# Substitutions in a helical minibinder against a Streptomyces anti-sigma factor antagonist

The starting design is a 70-residue minibinder that lays two helices against an anti-sigma factor antagonist from Streptomyces. All structures and outcomes here are computed, and none of the binders has been made or assayed.

Target sequence: MTVEITPDGTVAVGGEIDSAGAPRLYRSLRAALALHPEGVRLDLGGVTFCDCAGLRALLTARSAWLARAARVARRRSPGGHPALTPGTPLLLGPTSPRMARLLRLTGTEGLFLPPRAGRDQ

Starting binder sequence: PSPAELREDYRTLRRHDRELAEAIRRQKAKIRAAGNPSEEAIDYLAMLIELHGNVSRDLRKVIARMRAQA

On binder helix 1, D9, T12 and L13 gather around target L105, while H16, E19 and L20 surround target C52. Binder E8 and D9 form salt bridges with target R98 and R101, respectively. On helix 2, binder Y44 and L48 meet target R56, M47 and L51 cover target L59, and V55 rests against target T106.

Every substitution is in the binder. Each trial is compared with the reference, the most favorable design up to that point, which is initially the starting design.

## Helix 2 beside target L59 and G107

In trial 1, L51F is computed to be unfavorable. The original leucine lies against target L55 and L59 in a nonpolar contact. The phenylalanine variant cannot be placed on the target with confidence, so its contacts offer no explanation. The leucine is retained.

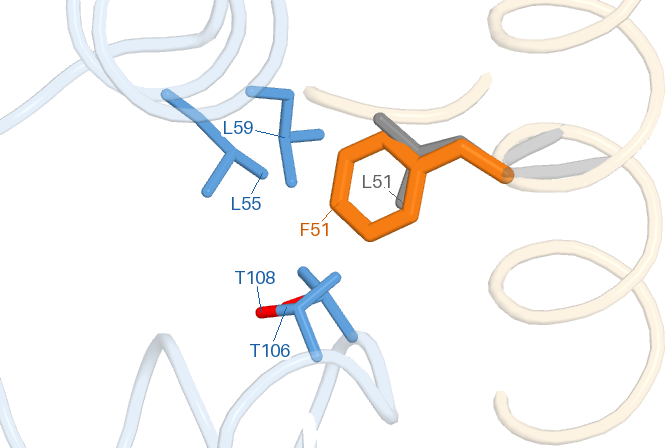
L51F, with the variant laid onto the earlier design's pose, showing the old side chain in gray, the new one in orange and target L55, L59, T106 and T108 in blue. Dashes in these pictures mark polar contacts in a single prediction; only those that persist from model to model count as bonds in the text.

Trial 2 introduces D58N, which is computed to be strongly favorable. The aspartate only grazes target R104, L105 and G107, whereas the asparagine hydrogen-bonds to the backbone of L105. An amide can donate a hydrogen bond to a backbone carbonyl and a carboxylate cannot, which plausibly explains the gain from two residues so similar in size. This variant becomes the reference.

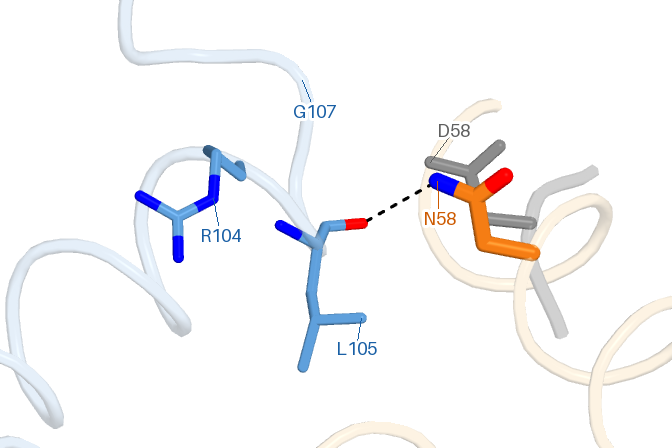
D58N beside target R104, L105 and G107.

N54H, in trial 3, is computed to be neutral. The asparagine scarcely reaches target T106 and G107, and the histidine makes a hydrogen bond to the G107 backbone. Elsewhere, a salt bridge appears between binder E39 and target R71, and the one between binder E8 and target R98 disappears. These and other shifts bring no net benefit, and N54 stays.

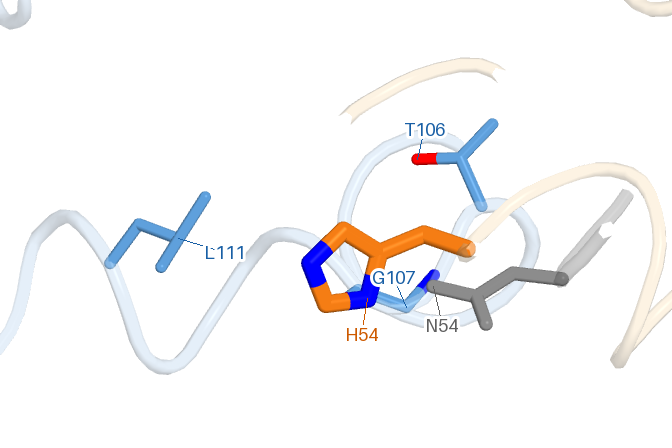
N54H with target T106, G107 and L111.

## Contacts around target R101, T106, R56 and C52

Trial 4 makes D9N on helix 1, and the result is computed to be unfavorable. Both side chains touch target L105, but only the aspartate forms a salt bridge with target R101. That pairing is the visible difference, although one comparison cannot establish it as the cause. The reference is unchanged.

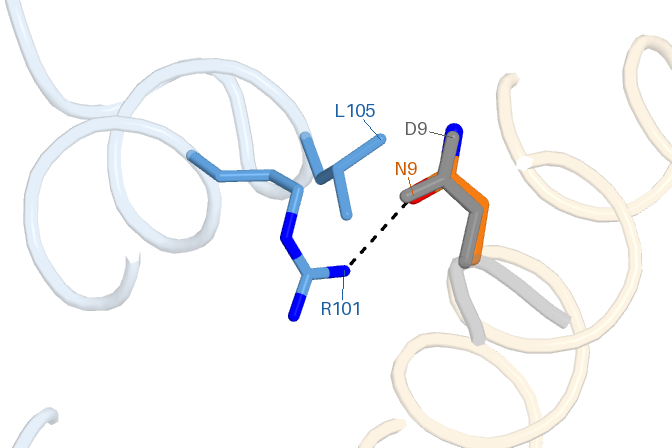
D9N near target R101 and L105.

In trial 5, the helix 2 substitution V55F is computed to be strongly unfavorable. Valine sits directly against target T106, and the model finds no reliable binding arrangement once it is replaced. A likely reading is that the helix passes too close to the target here to admit an aromatic ring. V55 is kept.

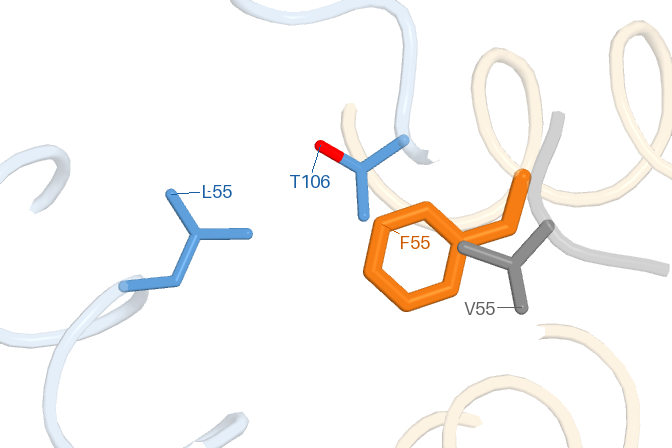
V55F with target L55 and T106.

For Y44F in trial 6, the computed effect is unfavorable. In the current reference, the tyrosine makes only glancing contact with target R56 and T60, while the phenylalanine lies against R56. The hydroxyl may be useful in this polar setting, as its hydrogen bond to R56 in the starting design suggests, but the present contacts do not account for the result. The tyrosine remains.

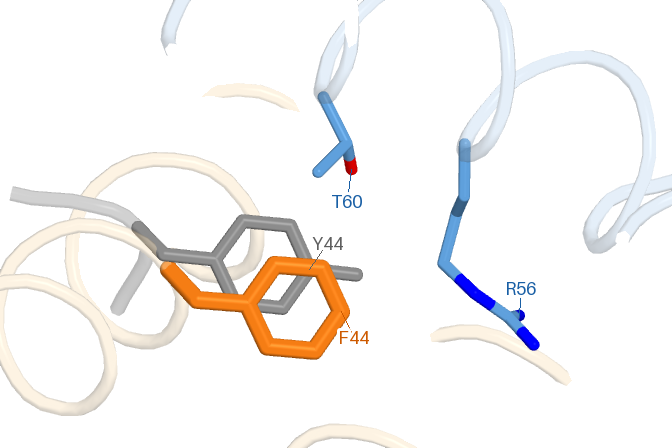
Y44F beside target R56 and T60.

Trial 7 replaces a helix 1 glutamate, E19T, and is computed to be unfavorable. The glutamate touches target C52 and hydrogen-bonds to its backbone, despite lying near the like charge of target D51. Threonine removes that charge and still touches C52, but the hydrogen bond is lost, as is the salt bridge from binder E8 to target R98. The longer side chain's reach to the backbone may be worth more than relief from repulsion. E19 is retained.

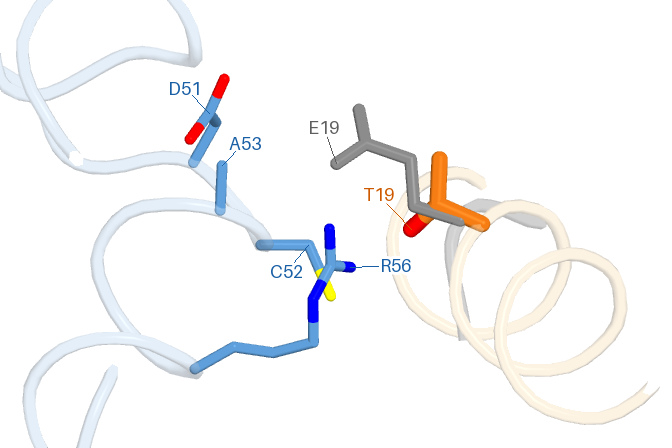
E19T with target D51, C52, A53 and R56.

H16F, the substitution in trial 8, is computed to be favorable. The histidine contacts target D51, C52 and L102 and hydrogen-bonds to the C52 backbone. Phenylalanine gives up that bond, keeps the other contacts and extends to target L55 and T106. Binder Y44 also regains its hydrogen bond to target R56. A large nonpolar ring appears to fill this mostly hydrophobic site better than a polar one, and the reference now carries F16 along with N58.

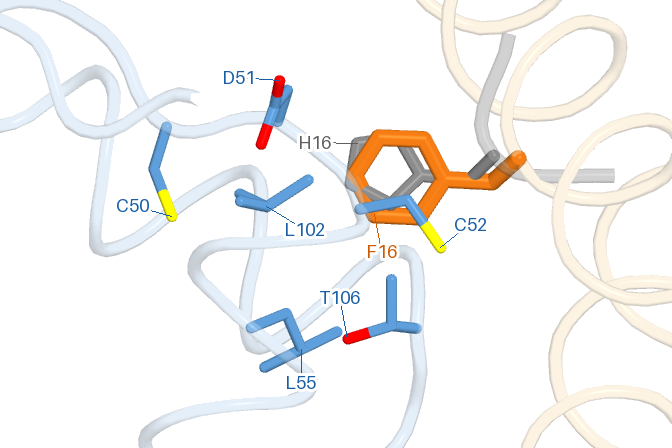
H16F among target C50, D51, C52, L55, L102 and T106.

## The face of helix 2 from position 47 to 58

Trial 9 applies N54H to the updated reference, where it is computed to be neutral. Here the asparagine hydrogen-bonds to the backbone of target T106, and the histidine bonds to that of G107 instead. Binder L13 and L20 pick up contacts with target T106 and R56, respectively, while binder Y44 loses its hydrogen bond to R56. The exchanges seem to balance, and the substitution is not adopted.

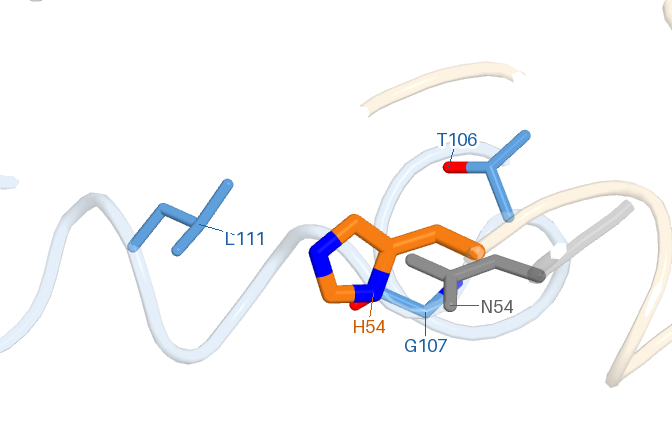
N54H beside target T106, G107 and L111.

Trial 10 combines M47F and L48F, a pair computed to be strongly unfavorable. F47 keeps the methionine's contact with target L59 and adds L111, while F48 keeps the leucine's contact with target R56 and adds L59. However, binder L51 separates from target L55 and L59, and binder N54 loses its backbone hydrogen bond. The adjacent rings may prop the helix away from the surface, though neither can be singled out. Both are discarded.

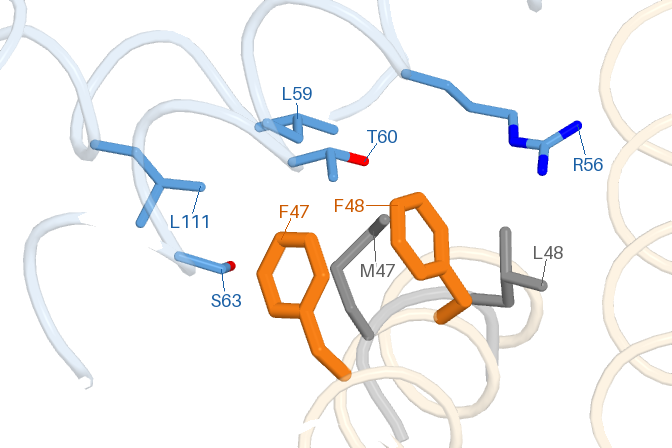
M47F and L48F with target R56, L59, T60, S63 and L111.

In trial 11, V55Q is computed to be strongly unfavorable. Glutamine preserves the valine's contact with target T106 and adds a hydrogen bond to its backbone. Farther along the helix, binder Y44 loses its hydrogen bond to target R56, L48 leaves the same arginine, and L51 leaves target L55. Together with V55F, this suggests that a larger side chain at position 55 unseats the helix, whether it is polar or not. The valine stays.

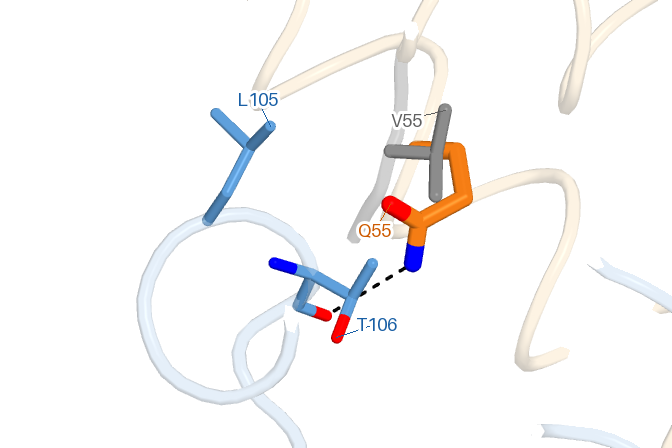
V55Q next to target L105 and T106.

T12I and M47W enter together in trial 12, and the computed outcome is strongly unfavorable. On helix 1, isoleucine touches target L105 just as threonine does. The tryptophan spans target R56 and L59, where methionine meets only L59. Binder L48 loses R56, and binder L51 trades target L59 for T106. Crowding by the indole would fit these shifts, but a contribution from I12 cannot be excluded. Neither substitution is kept.

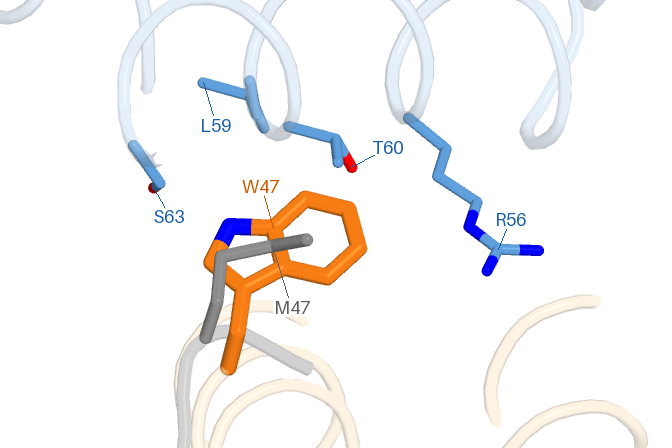
M47W with target R56, L59, T60 and S63.

Trial 13 pairs L51F with N54H and is computed to be favorable. F51 retains the leucine's contacts with target L55 and L59 and also reaches R56 and T108. H54 exchanges the asparagine's hydrogen bond to the target T106 backbone for one to G107, and lies against G107 and T108. Elsewhere, binder E39 gains a salt bridge with target R71, while binder F16 loses target L55 and binder L48 loses target R56.

Because N54H alone is neutral on this same reference, the gain appears to require F51, perhaps through broader coverage of the nonpolar patch. Yet L51F is unfavorable in the starting design, so its value depends on context, which could be supplied by H54, F16 or N58. The double variant becomes the reference.

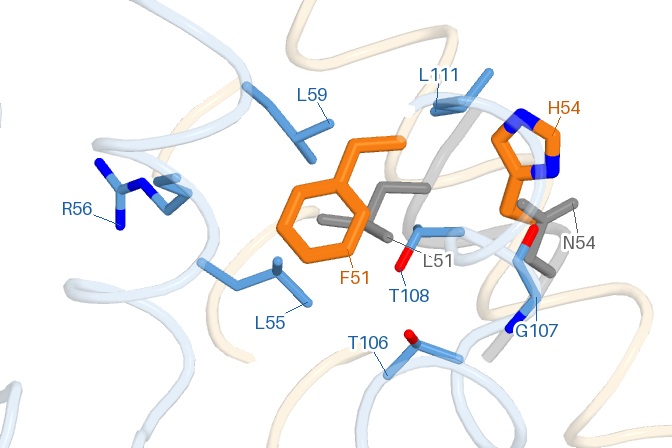
L51F and N54H with target L55, R56, L59, T106, G107, T108 and L111.

N58I in trial 14 is computed to be unfavorable. The asparagine now hydrogen-bonds to the backbone of both target R104 and L105. Isoleucine rests against L105 and T106 but has no polar side-chain group, and binder L13 loses its contact with T106. Like the aspartate comparison, this points to a need for a hydrogen-bond donor at position 58. N58 is retained.

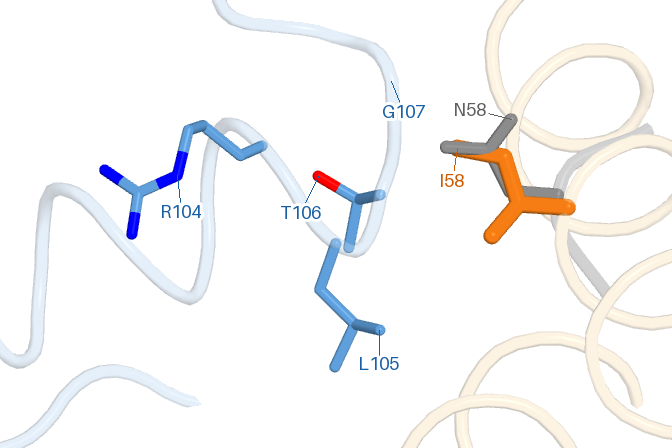
N58I beside target R104, L105, T106 and G107.

## Helix 1 along target L105 and C52

In trial 15, L13M is computed to make little difference. Methionine touches target L105 and T106 as leucine does, consistent with their similar size and nonpolar character. Binder N58 loses its hydrogen bond to L105 and gains contact with T106, but its bond to the target R104 backbone persists. The reference keeps L13.

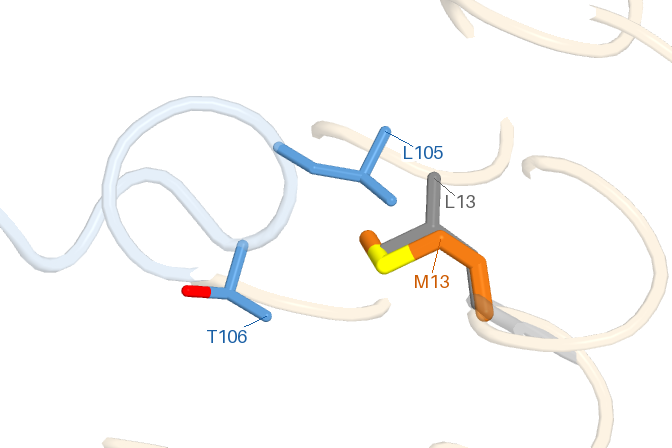
L13M against target L105 and T106.

Trial 16 makes L13I, which is also computed to be neutral. Isoleucine holds the leucine's contact with target L105 but not the one with T106. Covering L105 with a medium-sized nonpolar side chain therefore seems sufficient here. The leucine is left in place.

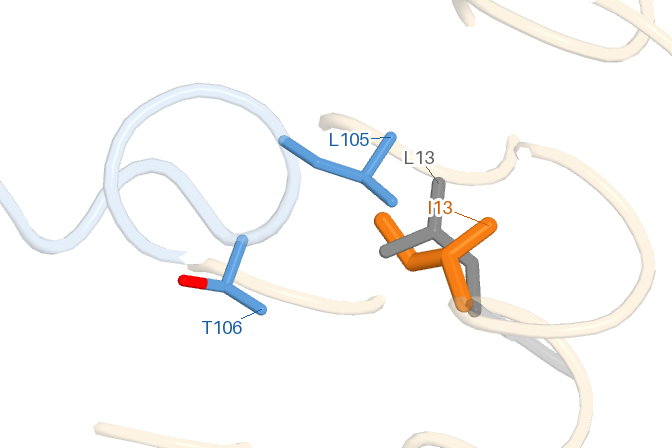
L13I with target L105 and T106.

The computed effect of D9P, in trial 17, is neutral. Proline gives up the aspartate's salt bridge to target R101 and only brushes target L105. The salt bridge thus appears dispensable, at least in this reference, and its loss is not a secure explanation for the D9N result. The contacts do not reveal why the two replacements differ. D9 remains.

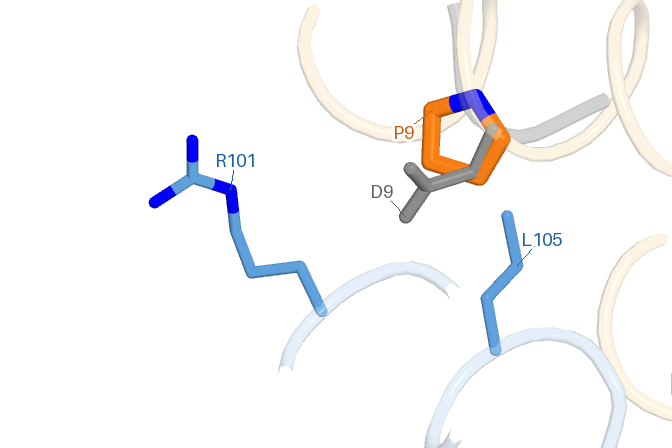
D9P near target R101 and L105.

Trial 18 introduces F16L and is computed to be unfavorable. Phenylalanine contacts target D51, C52, L102 and T106, of which leucine keeps only C52. Binder E19 and L20 also lose contact with C52, and binder L13 with T106, although a salt bridge forms between binder E50 and target R62. Hydrophobicity alone seems insufficient at position 16, where the ring's breadth probably helps seat helix 1. F16 is kept.

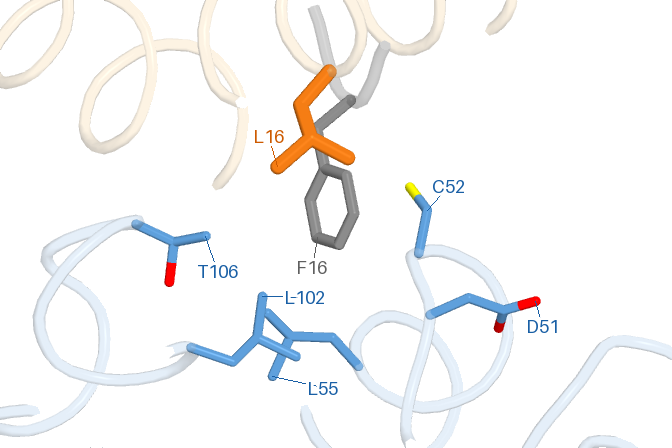
F16L among target D51, C52, L55, L102 and T106.

## The resulting interface

The best design overall is the trial 13 variant, carrying H16F, L51F, N54H and D58N. It is computed to be far more favorable than the starting design, and its interface is modelled with confidence.

Final binder sequence: PSPAELREDYRTLRRFDRELAEAIRRQKAKIRAAGNPSEEAIDYLAMLIEFHGHVSRNLRKVIARMRAQA

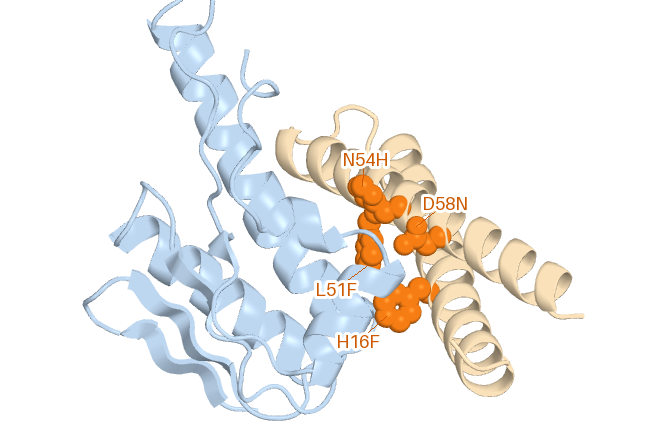
The whole final complex, with the target in pale blue, the binder in pale orange and the side chains that differ from the start as orange spheres.

The predictions favor a nonpolar center bordered by hydrogen bonds to the target backbone. Binder position 58 is best served by a neutral amide that can bond to the backbone of target R104 and L105, and position 16 by a broad nonpolar ring between target C52, L102 and T106. Phenylalanine at binder position 51, over target L55 and L59, is favored in the company of H54, F16 and N58, with H54 bonding to the target G107 backbone. Binder position 55 calls for a compact residue such as valine against target T106.

Toward the edges, the predictions favor keeping binder E19 by target C52 and binder Y44 by target R56. Binder position 13 accepts leucine, methionine or isoleucine, and position 9 accepts proline in the final design, though asparagine is unfavorable in an earlier one. The changes to avoid are a larger side chain at 55, aspartate or isoleucine at 58, leucine at 16, and the pairs M47F with L48F and T12I with M47W. An added local contact is not predicted to help when neighboring residues lose their hold on the target.